# Fitting a minibinder to the helices of a histidine kinase

A phenylalanine, next in sequence to a tyrosine, marks a largely hydrophobic helical surface on a HAMP domain-containing histidine kinase from Thermoplasmata. This is the target, and a 94-residue minibinder lays two helices against it.

Target sequence: MKRVLEEERRFKMDTAHYFFNPITIAKGYLHLAMEEAPDECKKKIESAYHAITRVEKVVKNVTQRGEIRE

Starting binder: DKVKDLLKKAIEDILELMKNLKKRGFRFLDDKKKDDDDDDDGIFYVSFLIEMWKFLRPFLKELVELLGDDENDKIKKDIFDADVFFKIIKKAIQ

The two are predicted to dock like this:
């Protein structure tokens, strides 16, 4: 019984610390890189940004709707 | 140069996320040994981790291509190890 409650609390803490924070930081680094990148690199940086944005959508759908989807 | 440094920082940040995902996957496997069988909750969580890896992998591969092969052998190994790990986890929930 206490273990189940502890697991729910840990999942909420993990979402903030393990999933959203690193995603936000990575997006920030890609934004800064886009400002300085040569044009020929920009498409790949943009593709990476879209991929990490899809990860963010998965996390949001799980936490807000309990759905595993982008 | 500065762009490569910024890309490496983004990669390293996501590799740290990946290490946390793997740690959670190992914790799931350990919890099944306890015969408490919250399998639906554990399977849900593992399925969530697998879905995240589905998109984290192309993120890492796109950026690694910009850095060049010789600089990134460690990163490529980490991606490969994560692929193997998530295949094992996926099979474990079947």
């Amino acid at each position: 019984m206490k273990r189940v409650l502890e697991e729910e609390r840990r999942f909420k803490m993990d979402t903030a610390h393990y999933f959203f924070n690193p995603i936000t930081i990575a997006k920030g680094y890609l934004h800064l890189a886009m400002e300085e990148a040569p044009d020929e690199c920009k498409k790949k940086i943009e593709s990476a940004y879209h991929a990490i944005t899809r990860v963010e959508k998965v996390v949001k759908n799980v936490t807000q709707r309990g759905e595993i989807r982008e | 140069d500065k762009v490569k440094d910024l890309l490496k920082k983004a990669i390293e940040d996501i590799l740290e996320l990946m290490k946390n995902l793997k740690k959670r996957g190992f914790r799931f496997l350990d919890d099944k040994k306890k015969d408490d069988d919250d399998d639906d909750d554990g399977i849900f969580y593992v399925s969530f981790l697998i879905e995240m890896w589905k998109f984290l992998r192309p993120f890492l591969k796109e950026l690694v291509e910009l850095l060049g092969d010789d600089e990134n052998d460690k990163i490529k190994k980490d991606i490969f190890d994560a692929d193997v790990f998530f295949k094992i986890i996926k099979k474990a929930i079947q």

All structures and binding outcomes here are computational estimates, and none has been measured. Each candidate is built on, and compared with, the reference: the best design so far. Residues belong to the binder unless marked as the target's.

## Candidate 1

Variant p.Glu62Met/p.Leu66Gln behaves as a severely compromised binder in the prediction. In helix 2 of the reference, Glu62 forms a salt bridge with target Lys44, and Leu66 rests on target Cys41, Lys44 and Ile45. The variant cannot be placed reliably, so its contacts are unknown. Losing both a charge pair and a hydrophobic side chain may be responsible.

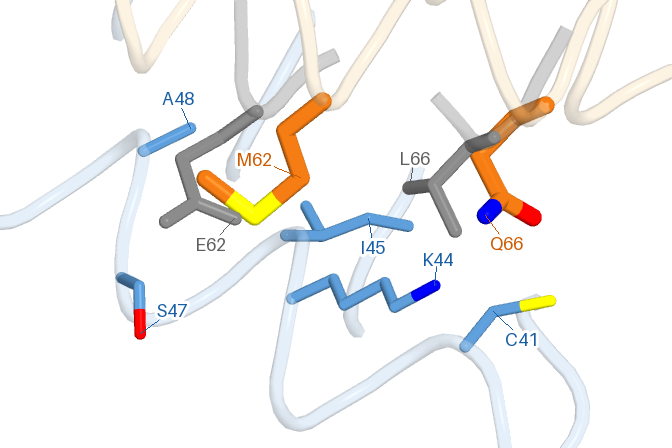
The p.Glu62Met/p.Leu66Gln sites near target Cys41, Lys44 and Ile45, with old side chains gray, new ones orange and target residues blue. These views use one predicted model apiece and draw its polar contacts as dashes; the text goes by what most predictions agree on, which may be fewer bonds.

## Candidate 2

For p.Leu7Ile/p.Leu66Phe, the modelled interface binds worse. In helix 1, Ile7 keeps leucine's contact with target Ile45 but leaves target Ala33. Phe66 retains its partners, yet the nearby Glu62 salt bridge disappears. The larger ring may disturb its surroundings, although neither change is tested alone.

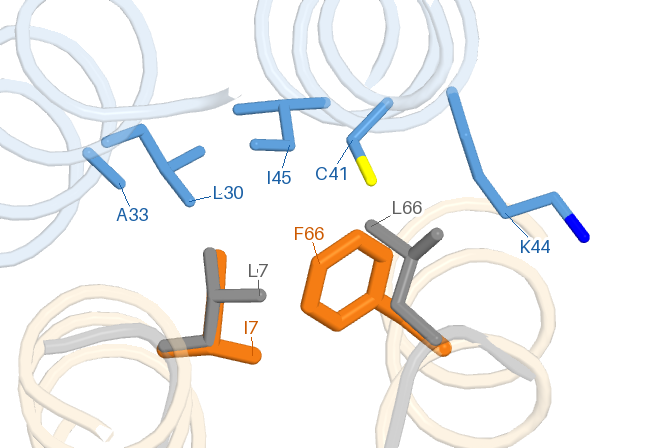
The p.Leu7Ile/p.Leu66Phe changes beside target Ala33, Cys41, Lys44 and Ile45.

## Candidate 3

For p.Asp13Met/p.Leu63Phe/p.Leu66Phe, predicted binding is much lower. Met13 adds target Ala26 to its neighbours. Phe63 shifts from target Leu30 toward Lys44 and Ile45, leaving Phe66 with only target Cys41. Ile14 also loses target Ala26 and Ile52, suggesting that two bulky rings pry the helices out of position.

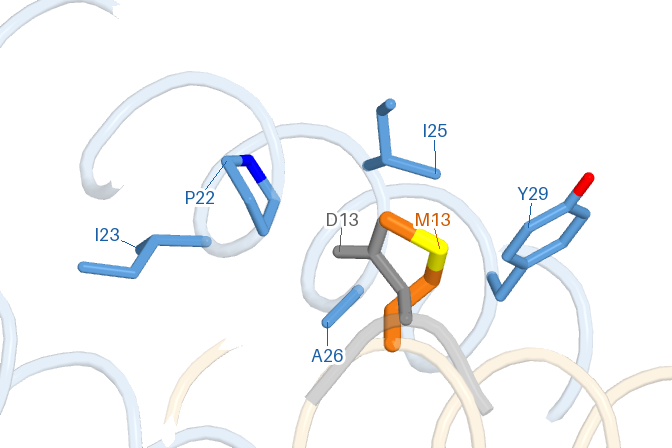
The p.Asp13Met change near target Pro22, Ile25 and Ala26.

## Candidate 4

Calculations indicate that p.Val3Met/p.Lys34Asp favors complex formation. At the start of helix 1, Val3 touches target Glu36 and Ala37. The longer, flexible methionine keeps both and also reaches target Cys41 and Ile45. Position 34 has no lasting contact in either form, so the added packing is the likelier explanation. This candidate becomes the reference.

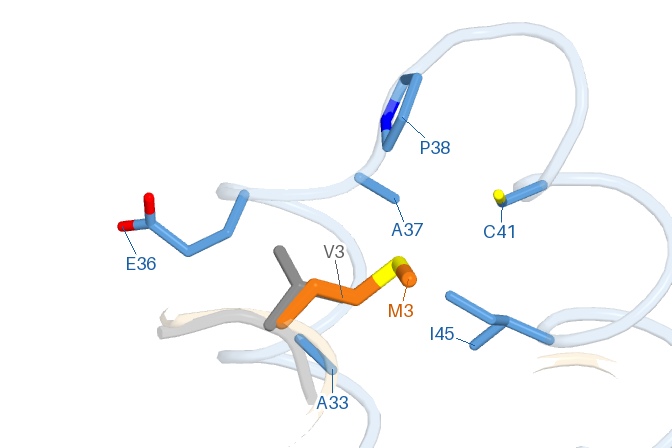
The p.Val3Met change among target Glu36, Ala37, Cys41 and Ile45.

## Candidate 5

With p.Lys9Arg/p.Glu65Lys, the binder's predicted hold loosens. Arg9 lies against target Tyr29 as lysine does. Reversing the charge at position 65 removes a salt bridge to target Lys44, and Asp13 slips off target Pro22 and Ile25. Either loss could contribute.

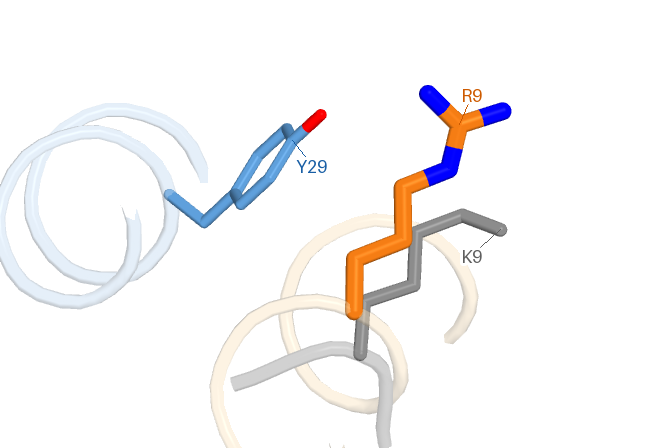
The p.Lys9Arg change beside target Tyr29.

## Candidate 6

Variant p.Asn20Leu/p.Tyr45Asp/p.Glu65Asp is predicted to be a greatly compromised binder. Where Asn20 only grazes target Tyr18, leucine meets both that ring and target Phe19. However, Asp45 gives up tyrosine's light contact with Phe19, and the shorter Asp65 misses target Lys44. Phe44 and Phe48 also leave target Ile68. These losses apparently outweigh the new packing.

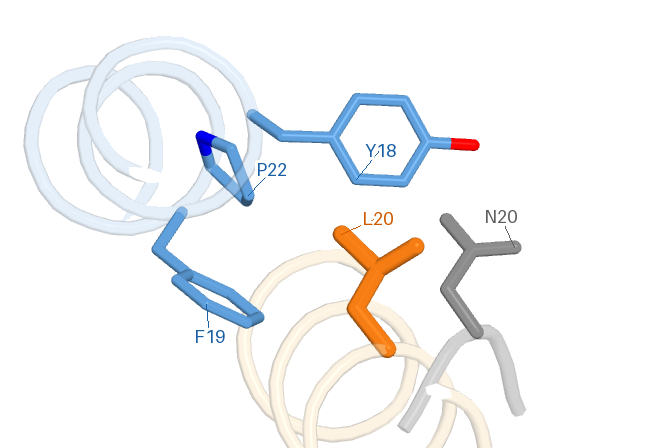
The p.Asn20Leu change next to target Tyr18 and Phe19.

## Candidate 7

For p.Lys2Ala/p.Leu63Tyr/p.Leu66Met, the computed interface binds far worse, and no dependable arrangement emerges. In the reference, Lys2 touches target Glu36, Leu63 sits against target Leu30 and Ala48, and Leu66 covers target Cys41, Lys44 and Ile45. A large, polar-tipped tyrosine may fit poorly at position 63, but the three effects cannot be separated.

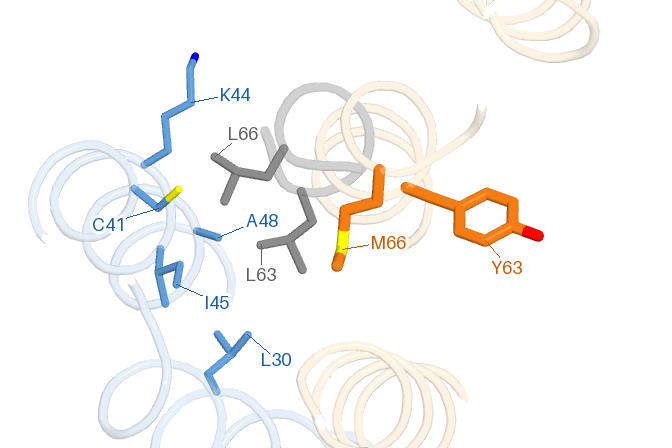
The p.Leu63Tyr/p.Leu66Met changes, laid onto the reference pose, near target Leu30, Cys41, Lys44, Ile45 and Ala48.

## Candidate 8

For p.Leu6Asp/p.Phe55Tyr, expected binding is lower. Asp6 keeps leucine's neighbours, target Tyr29, Leu32 and Ala33, but brings a charge to this nonpolar patch, close to the likewise negative target Glu36. Tyr55 stays on target Arg54 and Val58 while losing Glu70. Repulsion and the cost of stripping water from aspartate are plausible penalties.

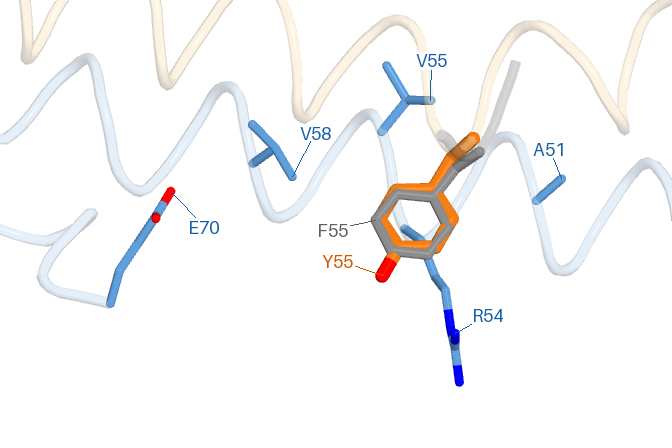
The p.Phe55Tyr change near target Arg54, Val58 and Glu70.

## Candidate 9

Calculations indicate that p.Asn20Leu/p.Asp41Glu/p.Glu62Ile promotes complex formation. Leu20 again covers target Tyr18 and Phe19. Ile62 trades the salt bridge for packing against target Lys44 and Ala48, while keeping Ser47. Glu41 comes near a like charge, target Glu7, so the two hydrophobic replacements probably supply the gain. All three changes enter the reference.

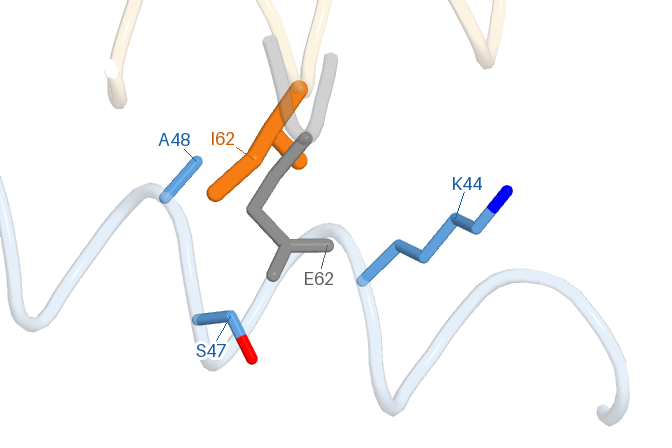
The p.Glu62Ile change against target Lys44, Ser47 and Ala48.

## Candidate 10

With p.Ser47Asp/p.Met52His, the modelled hold loosens sharply. Met52 lies against target Phe19, Val55 and Val59. Histidine keeps the valines and adds target Val58, but loses Phe19. Its rigid, polar ring probably suits this oily surface poorly. Asp47 also gives up serine's faint contact with target Ile68.

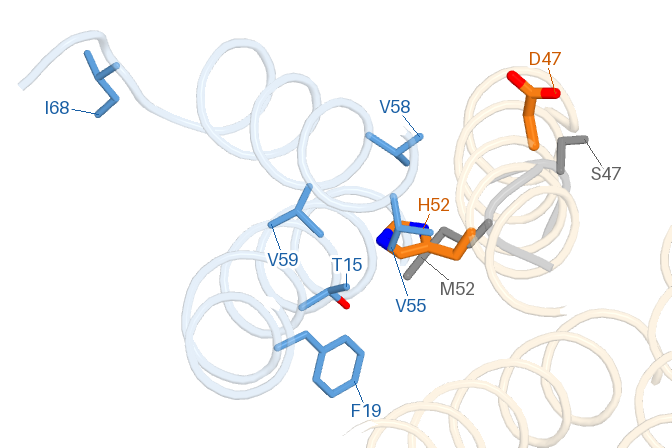
The p.Ser47Asp/p.Met52His changes near target Phe19, Val55, Val58, Val59 and Ile68.

## Candidate 11

Variant p.Phe48Leu/p.Phe55Tyr behaves as a compromised binder in the model. Phe48 spans target Phe11, Phe19, Val58, Val59, Val62 and Ile68, whereas leucine reaches only Val62. Tyr55 again loses target Glu70. The pocket around position 48 seems to need more than hydrophobicity: it needs a side chain large enough to fill it.

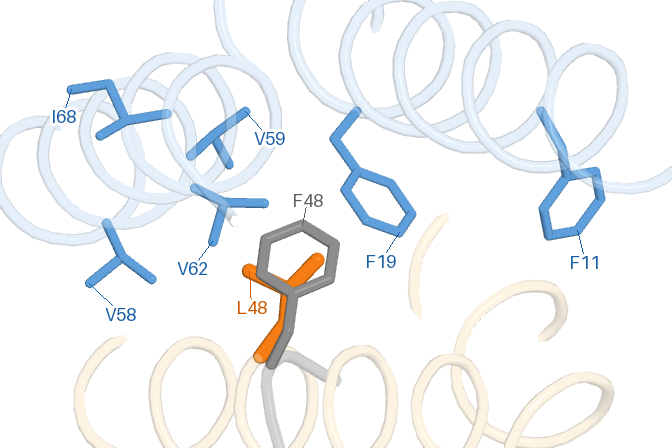
The p.Phe48Leu change amid target Phe11, Phe19, Val58, Val59, Val62 and Ile68.

## Candidate 12

For p.Leu7Ile/p.Asp31Glu, the predicted interface binds better. Position 7 exchanges target Ala33 for Ile45, while position 31 stays without a stable partner. Asp13 gains a hydrogen bond to the backbone of target Ala26, though Ala10 and Leu66 each give up a contact. These mixed shifts do not clearly explain the gain. Since Ile7 also appears in candidate 2, context seems to matter. Both changes join the reference.

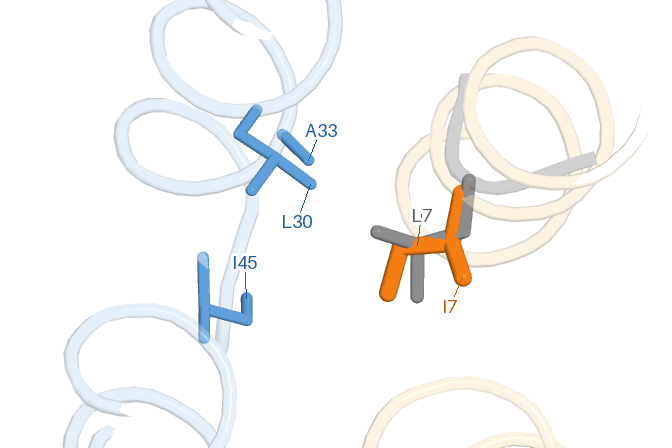
The p.Leu7Ile change near target Leu30, Ala33 and Ile45.

## Candidate 13

For p.Phe44Gly/p.Ile62Leu, computed binding is far lower. Glycine removes the ring that rests on target Gly66 and Ile68, and Phe48 and Glu51 lose Ile68 too. Leu62 keeps target Ser47 and Ala48 but not Lys44, which pairs with Glu65 again. Release of the target's terminal loop is the more likely cause.

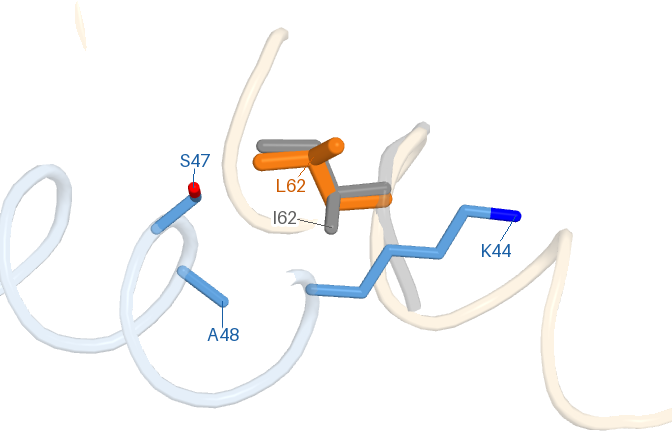
The p.Ile62Leu change beside target Lys44, Ser47 and Ala48.

## Candidate 14

Calculations indicate that p.Phe55Ile/p.Phe59Ala disfavors complex formation. Ile55 gains target Ala51 and Val55 but loses Val58. Phe59 bridges target Leu30, Ala48 and Ile52, while alanine touches only Ala48. The resulting gap between the target's helices probably costs more than isoleucine recovers.

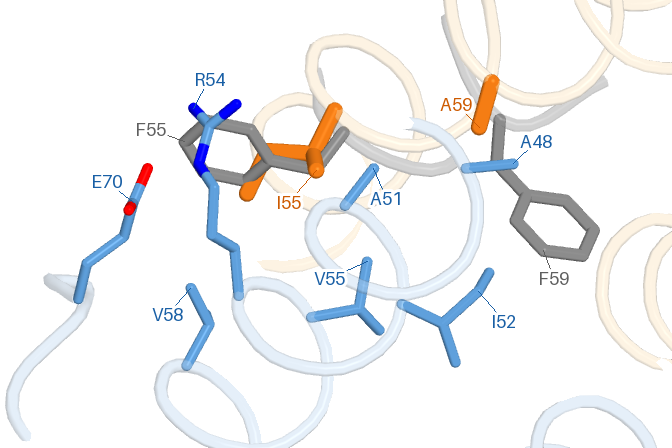
The p.Phe55Ile/p.Phe59Ala changes along target Ala48, Ala51, Ile52, Val55 and Val58.

## Candidate 15

With p.Asp13Glu/p.Phe55Trp, the expected hold loosens. The longer Glu13 keeps target Ile25 but loses Pro22 and the hydrogen bond to Ala26. Trp55 forms a hydrogen bond with target Glu70 while leaving Val58. Evidently the new polar contact does not repay the combined losses.

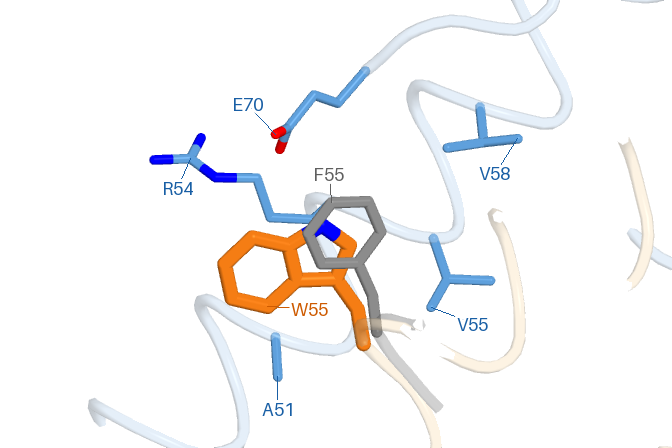
The p.Phe55Trp change near target Arg54, Val58 and Glu70.

## Candidate 16

Variant p.Leu17Val/p.Phe48Val is modelled as a severely compromised binder. Val17 preserves leucine's contacts with target Phe19 and Pro22. Val48, like leucine at that position, touches only target Val62, and Asp13 loses its hydrogen bond. An underfilled pocket is again the probable main defect.

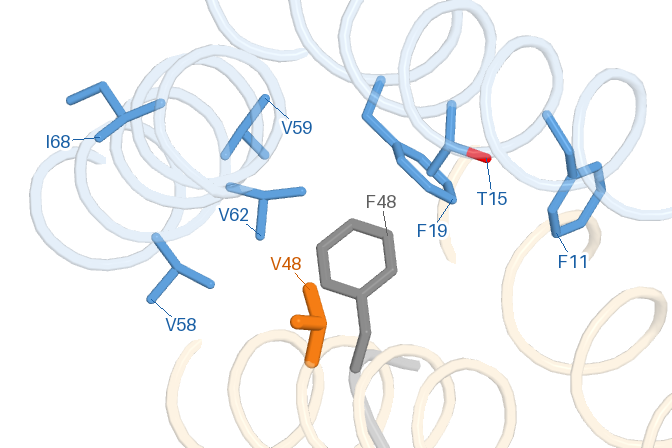
The p.Phe48Val change amid target Phe19, Val58, Val59, Val62 and Ile68.

## Candidate 17

For p.Ser47Met/p.Glu51Asp, the computed interface binds worse. Met47 finds no lasting partner, where serine brushes target Ile68. Glu51 lies along target Val58 and Ile68, but the shorter aspartate only skims Val58. Phe44 and Phe48 also lose Ile68, suggesting that glutamate's length helps seat the loop.

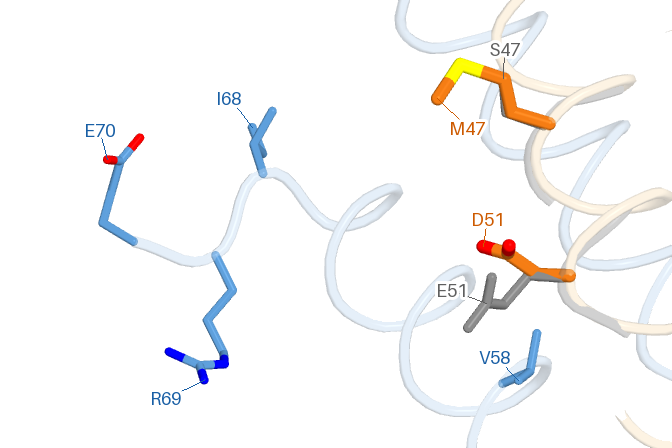
The p.Ser47Met/p.Glu51Asp changes near target Val58, Ile68 and Glu70.

## The resulting design

Candidate 12 is the best overall, with a confidently modelled interface and predicted binding far better than at the start. It carries p.Val3Met/p.Leu7Ile/p.Asn20Leu/p.Asp31Glu/p.Lys34Asp/p.Asp41Glu/p.Glu62Ile.

Final binder: DKMKDLIKKAIEDILELMKLLKKRGFRFLDEKKDDDDDDDEGIFYVSFLIEMWKFLRPFLKILVELLGDDENDKIKKDIFDADVFFKIIKKAIQ

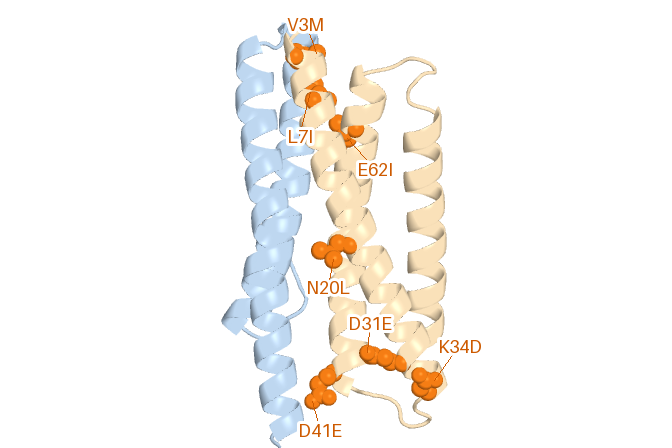
The final complex, with the target pale blue, the binder pale orange and side chains that differ from the start as orange spheres.

## What this target asks of a binder

Because every candidate combines changes, preferences at single positions remain inferences. The predictions favor a well-filled hydrophobic core on helix 2: Phe48 and flexible Met52 against target Phe19 and the nearby valines, Phe55 on target Val58, and Phe59 between target Leu30 and Ile52. Phe44 and the long Glu51 appear to secure the loop at target Ile68.

Around this core, they favor aliphatic side chains with suitable reach: Met3 and Ile7 toward target Ile45, Leu20 over target Tyr18 and Phe19, and Ile62 against target Lys44 and Ala48. Leucine remains the preferred residue at 6, 63 and 66. Among polar contacts, the best design has a short Asp13 bonded to the backbone of target Ala26 and retains Arg24 paired with target Asp14.

The predictions argue against shrinking Phe44, Phe48 or Phe59, crowding positions 63 and 66 with rings, placing polar groups at 6 or 52, and setting a positive charge at 65, opposite target Lys44.